Side-chain replacements in a nanobody against LSm5

The starting design is a 118-residue nanobody (VHH) with no settled position on its target, the U6 snRNA-associated Sm-like protein LSm5 from Chytriomycetaceae. All structures and binding effects described here are computed, and none is measured.

Target sequence: MASAPAGINSILPLELVDRCIGSKIWVIMKSDKEFTGTLLGFDDFVNMVLEDVTEYETTPEGRVATKLDQILLNGNNICMLIPGGEGPL

Starting nanobody: QVQLQESGGGLVQAGGSLRLSCAASGYTSSITRSGWYRQAPGKEREFVAAIYRDGELEYADSVKGRFTISRDNAKNTVYLQMNSLKPEDTAVYYCAAVVGLGIRYLYWGQGTQVTVSS

Co-folded model of the target and the binder:
């Protein structure tokens, strides 16, 4: 293989997020909360709107799951975004 | 705002073919990705196929080789050619478009029923 195509070496971070629109994702917050849900959209600050959401909170007794309809996640509080959306359980 | 209208759904025998259309209206120049999703009763909505503004294509593994997405920019219409249909392809098919270059948001059509009989 000669040189890698430019697209392989130039994947932009927002392109990764953009490709997740319409798909289930798993979001890990800086706090003890995690979310799974379908990504509907985002802005330049990666504030995200999700639907069909499950919120996970880790407690000493285990994980607690709560269903939510639609949420806005503040991009400033996001630690990790995982395409595929299976979540911690 | 973008409005999406699907057409072309219906009843077809297994092994048959259908072509779905999705006509877009409104701010169509801001669409960066168009695609198809489907939802069978009691199941989550799942990705089927997408076409990007630059022409890149994506397909779900379950439809590769059988479905083809295409676009007619003059008509602001996206097509899904579905060949070798199986009963498992029975679902409501939704057109979707991602709009915007900075703020990006997904818009859904109303859906069209596809039923594949055995």
């Amino acid at each position: 293989m000669a040189s890698a195509p430019a697209g392989i070496n130039s994947i932009l971070p927002l392109e990764l997020v953009d490709r997740c629109i319409g798909s289930k994702i798993w979001v890990i917050m800086k706090s003890d909360k995690e979310f799974t849900g379908t990504l509907l959209g985002f802005d330049d600050f990666v504030n995200m709107v999700l639907e069909d959401v499950t919120e996970y909170e880790t407690t000493p007794e285990g994980r607690v799951a709560t269903k939510l309809d639609q949420i806005l996640l503040n991009g400033n509080n996001i630690c990790m975004l995982i395409p595929g959306g299976e979540g911690p359980l | 705002q973008v409005q999406l209208q699907e057409s072309g759904g219906g009843l077809v025998q297994a092994g048959g073919s259908l072509r779905l259309s999705c006509a877009a209206s409104g701010y169509t120049s801001s669409i960066t990705r168009s695609g198809w999703y489907r939802q069978a009763p009691g199941k989550e909505r799942e990705f089927v196929a997408a076409i990007y503004r630059d022409g890149e294509l994506e397909y779900a593994d379950s439809v590769k080789g059988r479905f083809t997405i295409s676009r007619d920019n003059a008509k602001n219409t996206v097509y899904l050619q579905m060949n070798s249909l199986k009963p498992e392809d029975t679902a409501v098919y939704y057109c979707a478009a991602v709009v915007g270059l900075g703020i990006r948001y997904l818009y859904w059509g109303q859906g069209t029923q596809v039923t594949v009989s055995s």

Residues are numbered sequentially along each chain, not by an antibody scheme. Each design makes one or two replacements in the incumbent, the best nanobody so far, and is judged against it.

Design 1. Arg33Val in CDR1 and Glu56Gln in CDR2 together give a predicted loss. Each removes a charge, one positive and one negative. The nanobody finds no reliable placement before or after, so there are no contacts to explain the result, and the starting design remains the incumbent.

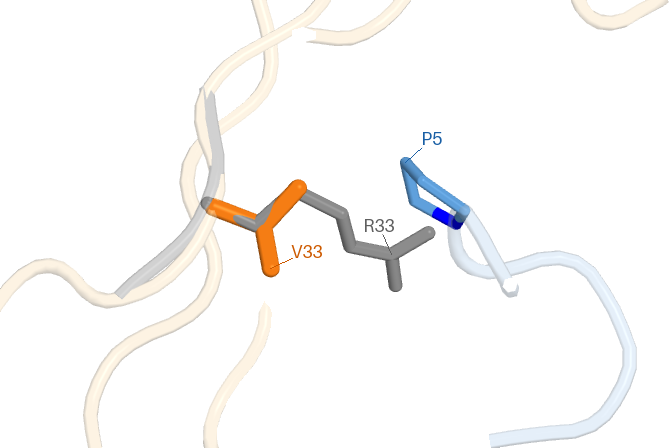
Arg33Val near target Pro5, with the old binder laid onto the new pose; in close-ups the old side chain is gray, the new one orange and target residues blue. In every panel, a dashed line is a polar contact in that particular model; the description keeps to bonds found in a majority of the models.

Design 2. Gly100Arg, in CDR3, brings a predicted gain and becomes the incumbent. The nanobody can now be placed on the target, yet Arg100 itself makes no consistent contact, so no particular bond accounts for the improvement. Replacing glycine may restrict the loop's flexibility, or the added positive charge may suit a target rich in acidic residues.

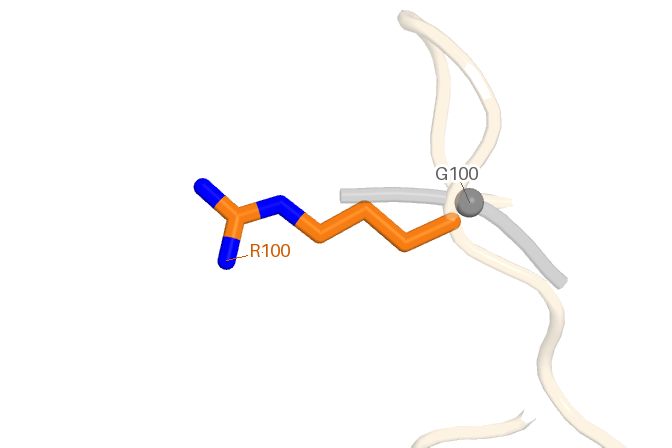
Gly100Arg, with no target residue close enough to be drawn.

Design 3. Arg33Lys leads to a predicted loss. In the incumbent, Arg33 forms a salt bridge with target Asp18 and hydrogen-bonds to the target backbone at Asp18 and Ile21. With lysine, the nanobody's position becomes uncertain again. The charge is conserved, so the likely difference is arginine's broad guanidinium group, which can donate hydrogen bonds to several acceptors at once.

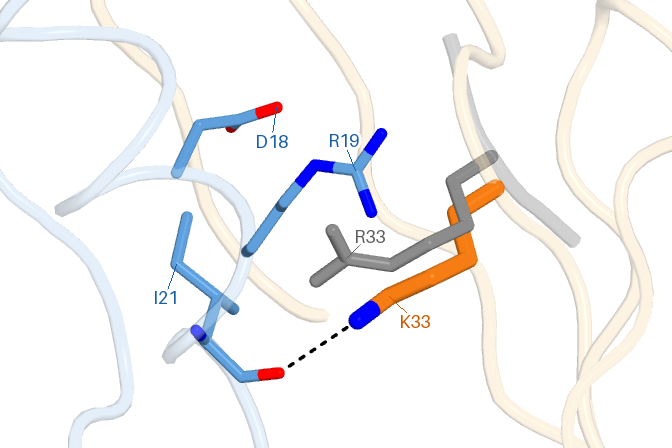
Arg33Lys beside target Asp18, Arg19 and Ile21.

Design 4. Tyr52Trp in CDR2 and Tyr105Met in CDR3 yield a predicted gain, and both are carried forward. Tyr52 lies against Arg19 in the target's helix, and the larger tryptophan ring covers Asp18 as well. Met105 keeps the tyrosine's contact with Leu40 and Gly41 on a target strand but gives up Val49.

Elsewhere, nanobody Arg33 loses its salt bridge and backbone hydrogen bond to target Asp18 while settling against Ile21, and framework Tyr37 loses a hydrogen bond to the backbone of target Gly22. Improved packing may outweigh these polar contacts, though neither replacement can take the credit alone.

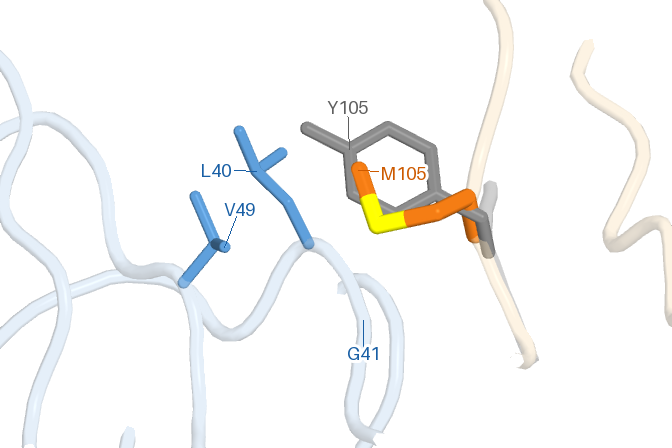
Tyr105Met with target Leu40, Gly41 and Val49.

Design 5. With Arg104Lys in CDR3, predicted binding is essentially unchanged, and the incumbent stays. Both side chains rest against target Asp18 and Phe42 and form a salt bridge with Asp18, while the main chain hydrogen-bonds to that of Phe42. A new salt bridge between framework Glu44 and target Lys24 brings no evident benefit. Unlike position 33, this position seems content with either long, positive side chain.

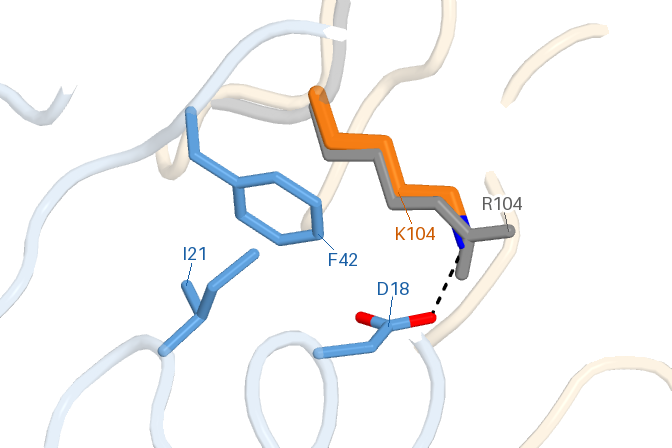
Arg104Lys among target Asp18, Ile21 and Phe42.

Design 6. Arg33Ile causes a large predicted loss. The incumbent's arginine both leans on target Ile21 and hydrogen-bonds to its backbone; with isoleucine, no dependable binding arrangement emerges. A short, branched hydrocarbon could offer packing but no side-chain hydrogen bond, which suggests that arginine's reach and polar tip matter more here than hydrophobic contact.

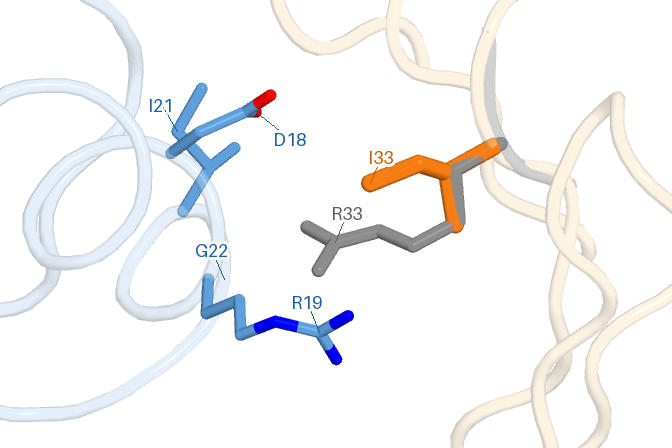
Arg33Ile with target Asp18, Arg19, Ile21 and Gly22, the variant laid onto the earlier design's pose.

Design 7. Pairing Ile103Met with Arg104Lys in CDR3 produces a predicted gain and a new incumbent. Ile103 contacts only target Asp43, whereas the longer, unbranched methionine also reaches Phe42. Lys104 preserves the arginine's interactions, and nanobody Glu44 again pairs with target Lys24. Since Arg104Lys alone is neutral in design 5, the improvement points to Met103, probably through its added contact with the aromatic residue.

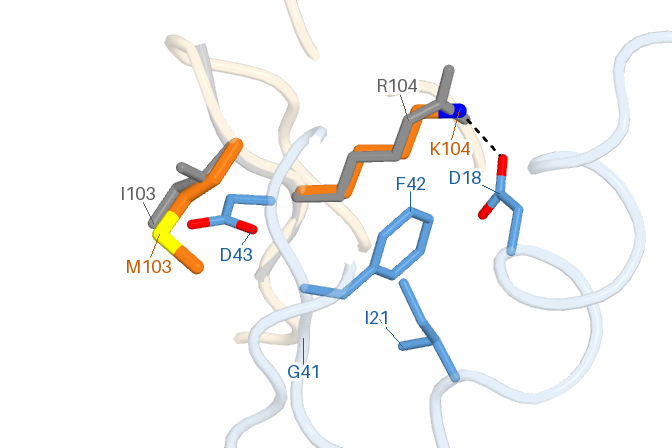
Ile103Met and Arg104Lys with target Asp18, Ile21, Gly41, Phe42 and Asp43.

Design 8. A large predicted loss follows Leu106Phe in CDR3. Leu106 sits against target Ile21 and Leu40, and its main chain hydrogen-bonds to that of Leu40. Phenylalanine keeps all of this and also touches Gly22, so the contacts alone do not explain the setback. The rigid ring may be too bulky for the space, in which case touching more of the target means fitting it less well.

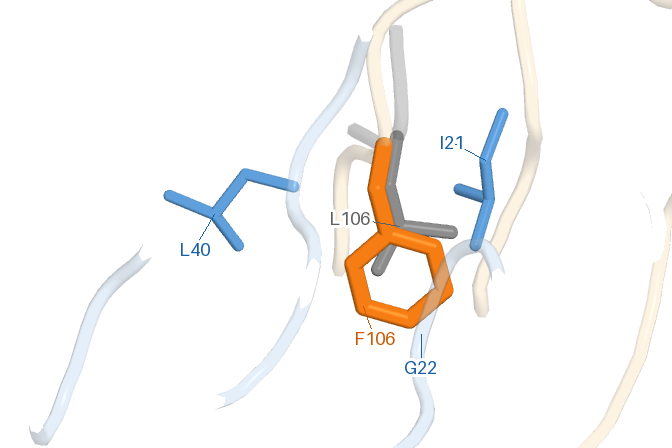
Leu106Phe against target Ile21, Gly22 and Leu40.

Design 9. Met105Thr results in a large predicted loss. Methionine lies across target Leu40 and Gly41, which the short threonine only grazes. Glycine has no side chain, so covering the strand there probably takes a partner with some reach, as both tyrosine and methionine have. A salt bridge appears between framework Arg45 and target Glu51, but it does not make up the difference.

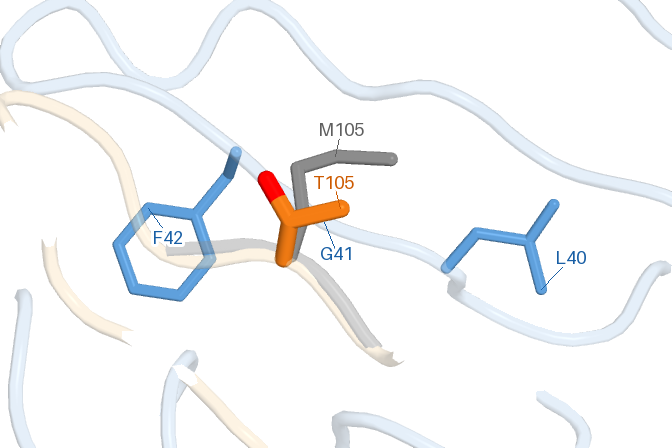
Met105Thr over target Leu40, Gly41 and Phe42.

Design 10. Leu106Ile gives a predicted gain and joins the incumbent. Isoleucine retains the packing against target Ile21 and Leu40 and the main-chain hydrogen bond to Leu40, and framework Trp108 now rests on target Gly22. As the two side chains are the same size, shape is the likely explanation. Branching at the beta carbon favors an extended backbone, which may suit pairing with the target's strand.

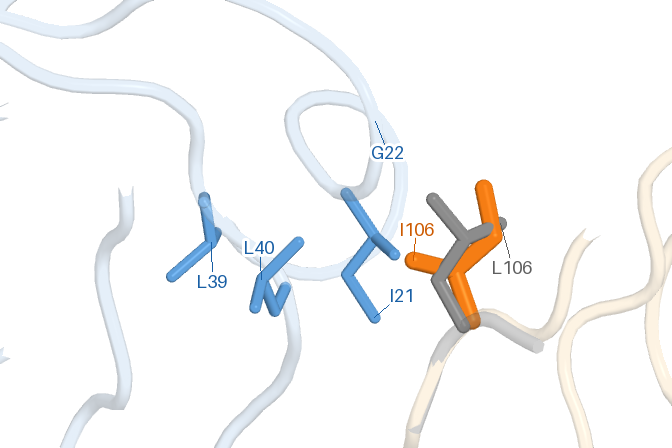
Leu106Ile with target Ile21, Gly22, Leu39 and Leu40.

Design 11. Glu58Pro in CDR2 and Val98Ser in CDR3 amount to a large predicted loss. In the incumbent, Glu58 forms a salt bridge with target Arg19, and Val98 presses against target Ile21. The variant has no well-defined position. Proline removes the charge and constrains the backbone, while serine puts a small polar group where a hydrophobic one served; either or both could be responsible.

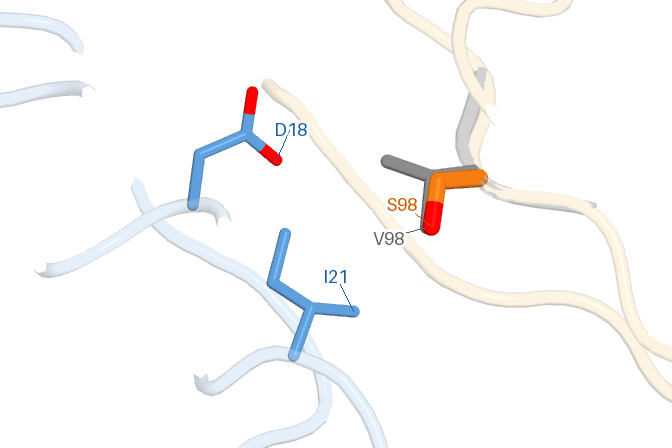
Val98Ser near target Asp18 and Ile21.

Design 12. For Arg33Val with Met103Ile, the outcome is a large predicted loss. The incumbent's Arg33 hydrogen-bonds to the target backbone at both Asp18 and Ile21, and Met103 lies against target Phe42 and Asp43. The variant cannot be placed with any certainty. Earlier incumbents sit on the target with Ile103, so suspicion falls more on the missing arginine, although this pair does not separate the effects.

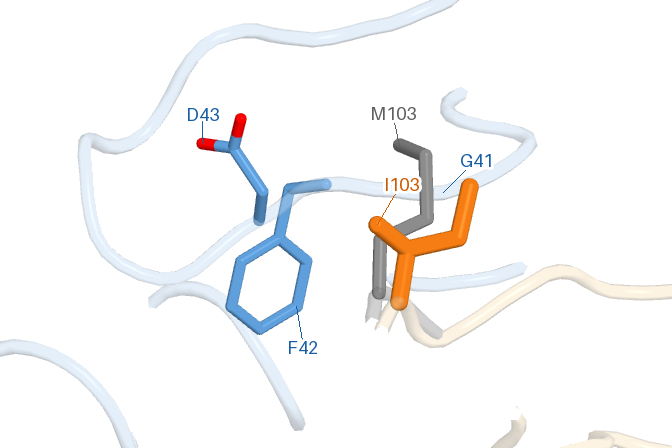
Met103Ile beside target Gly41, Phe42 and Asp43.

Design 13. Glu56Arg and Lys104Glu combine for a large predicted loss. Nanobody Glu56 normally forms a salt bridge with target Arg19, and Lys104 with target Asp18, so each reversal puts like charges close together. Arg56 finds another partner in target Glu15, and Glu104 keeps the main-chain bond to Phe42 while contacting Ile21 and Phe42. Repulsion at these neighboring helix residues plausibly outweighs those contacts, in unknown shares.

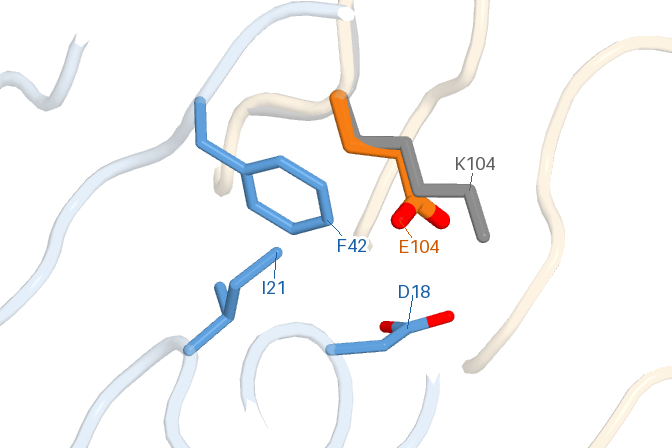
Lys104Glu with target Asp18, Ile21 and Phe42.

Design 14. Lys104Pro carries a large predicted loss. Proline lies against target Ile21 and Phe42 and preserves the main-chain hydrogen bond to Phe42, presumably through its carbonyl, but the lysine's packing and salt bridge with Asp18 disappear. Nanobody Arg33 also lets go of the Asp18 backbone. Arg100 picks up a salt bridge with that aspartate without rescuing the design, suggesting that it matters where the positive charge comes from, or that proline strains the loop.

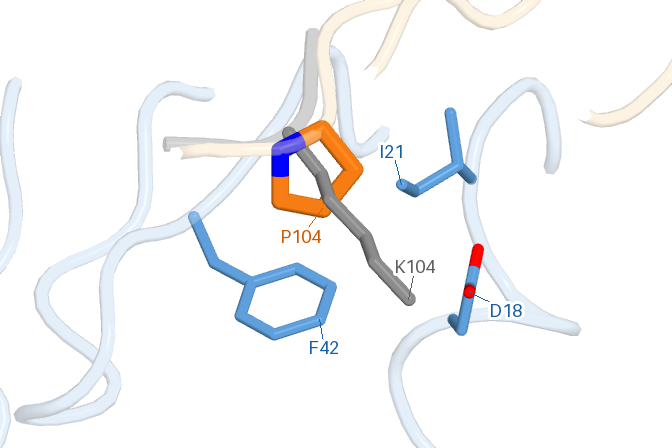
Lys104Pro next to target Asp18, Ile21 and Phe42.

Design 15. Met105Thr, now made alongside Ile106, again shows a large predicted loss. As in design 9, threonine makes only glancing contact with target Leu40 and Gly41, where methionine lies snugly. The same result beside two different neighbors strengthens the inference that position 105 needs a longer side chain.

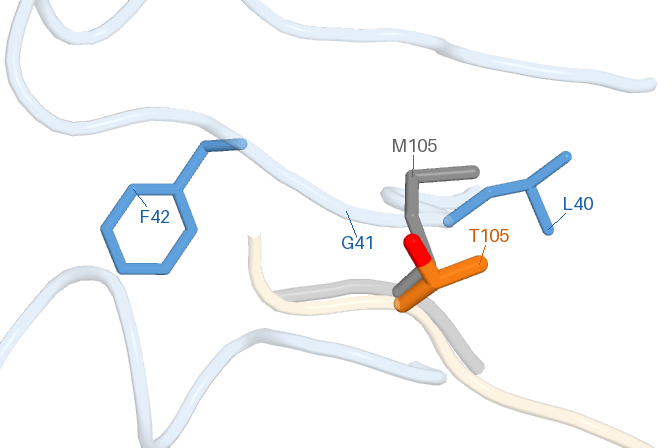
Met105Thr with target Leu40, Gly41 and Phe42.

Design 16. Trp52Asp together with Ile106Gln incurs a large predicted loss. Trp52 covers target Asp18 and Arg19, while Ile106 fits against Ile21 and Leu40 and bonds to the Leu40 backbone. After the replacements, the nanobody has no settled placement. Aspartate removes a broad ring and could bring negative charge near Asp18, and glutamine offers a polar amide to hydrophobic partners. Both are plausible causes.

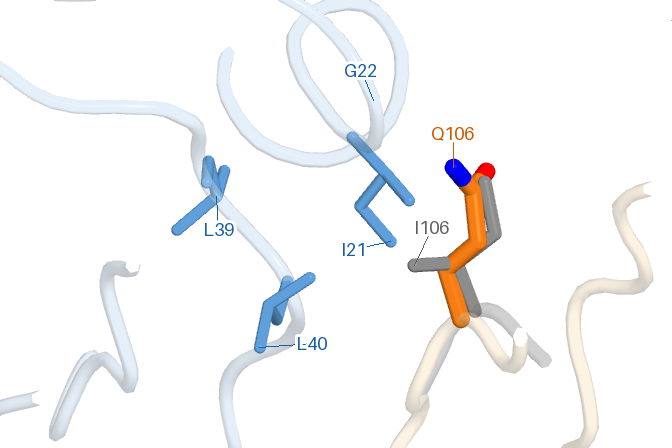
Ile106Gln with target Ile21, Gly22, Leu39 and Leu40.

Design 17. Arg33Thr plus Glu58Asp registers a large predicted loss. Thr33 does not keep the arginine's hydrogen bonds to the target backbone at Asp18 and Ile21, and Asp58 does not keep the salt bridge with target Arg19; neither holds a lasting contact. Aspartate has the same charge as glutamate but is one carbon shorter, so lost reach may be the problem at both positions. Nanobody Met105 gains contact with target Val49, which is not enough to compensate.

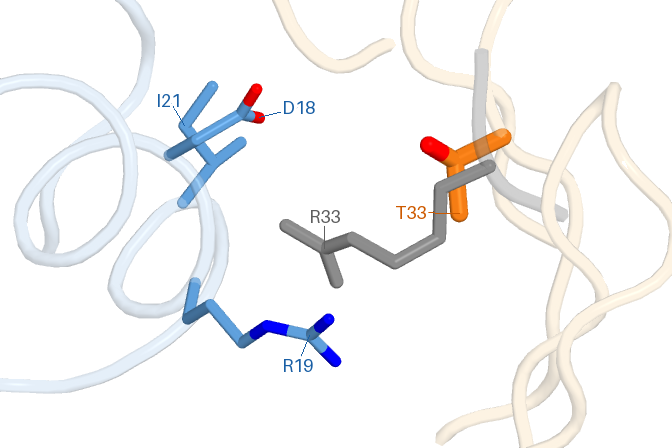
Arg33Thr facing target Asp18, Arg19 and Ile21.

Design 18. Glu56Ser and Lys104Ser bring a predicted loss. Ser56 no longer engages the target, giving up the salt bridge to Arg19. Ser104 touches target Phe42 and keeps the main-chain bond to it, but loses hold of Asp18. The penalty is smaller than for the reversals at these positions in design 13, as expected if serine removes attraction without adding repulsion.

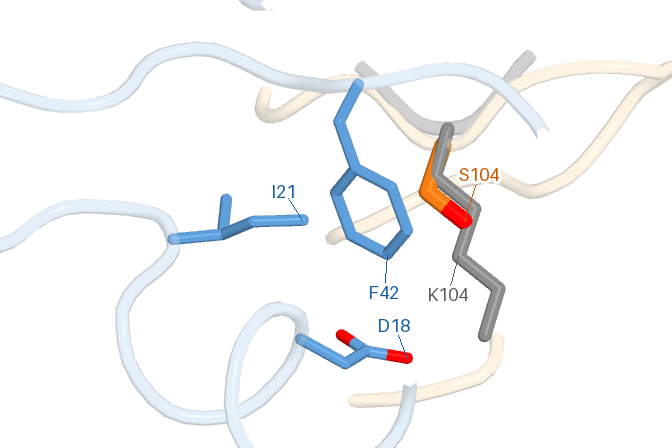
Lys104Ser with target Asp18, Ile21 and Phe42.

Design 19. Arg33Thr with Gly102Asn in CDR3 gives a large predicted loss. Threonine again fails to replace the arginine's bonds to the target backbone, and Asn102 merely brushes target Asp43, where glycine has no regular contact. Other contacts go too: nanobody Tyr37 with target Gly22, Trp52 with Asp18, and Glu56 with Arg19. This wider loosening fits a role for Arg33 in holding the nanobody against the helix, though the asparagine may contribute.

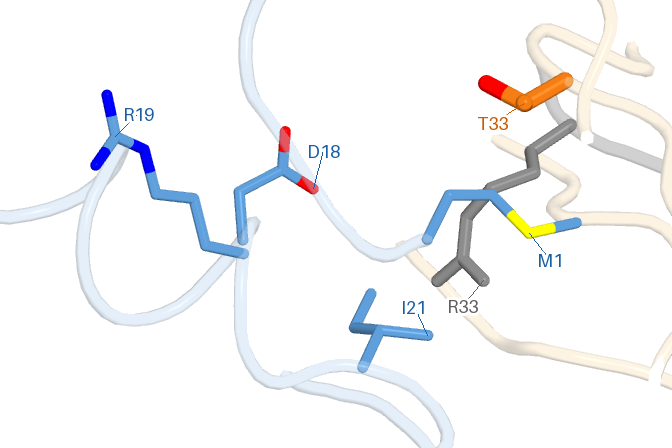
Arg33Thr with target Met1, Asp18, Arg19 and Ile21.

The best nanobody overall is design 10, which carries Tyr52Trp, Gly100Arg, Ile103Met, Arg104Lys, Tyr105Met and Leu106Ile. It represents a large predicted gain over the start, and its modelled interface is well defined.

Final nanobody: QVQLQESGGGLVQAGGSLRLSCAASGYTSSITRSGWYRQAPGKEREFVAAIWRDGELEYADSVKGRFTISRDNAKNTVYLQMNSLKPEDTAVYYCAAVVRLGMKMIYWGQGTQVTVSS

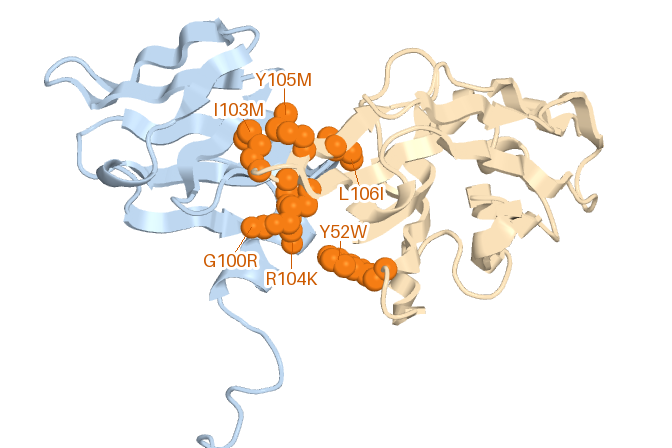
The whole final complex, with the target pale blue, the binder pale orange and the side chains that differ from the start as orange spheres.

The predictions favor a binder that spans the target's helical Asp18 and Arg19, the nearby Ile21 and Gly22, and the strand from Leu40 to Asp43. At the helix, they favor matched charges on long side chains: lysine or arginine at nanobody position 104 for Asp18, and glutamates at 56 and 58 for Arg19, with Trp52 covering both target residues. The support for positions 52, 56 and 58 comes only from paired replacements. Position 33 appears to need arginine itself, bonding to the target backbone at Asp18 and Ile21, since even lysine falls short.

Along the strand, the predictions favor main-chain hydrogen bonds from nanobody positions 104 and 106 to target Phe42 and Leu40, surrounded by well-fitted hydrophobic side chains. That means long, flexible methionines at 103 and 105 and a compact isoleucine at 106, which shares target Ile21 with Val98. Arg100 is favored over glycine and forms a salt bridge with target Asp44 in the final model, although its benefit appears before that contact does. Framework residues complete the surface without being tested directly: Tyr37 bonds to the backbone of target Ile21, Tyr37 and Trp108 rest on Gly22, and Glu44 pairs with Lys24.

The predictions argue against replacing Arg33, removing or reversing the charges that face the helix, shortening position 105 to threonine, or putting an aromatic ring at 106. They also give little reason to trade any of these central features for a new salt bridge elsewhere on the target.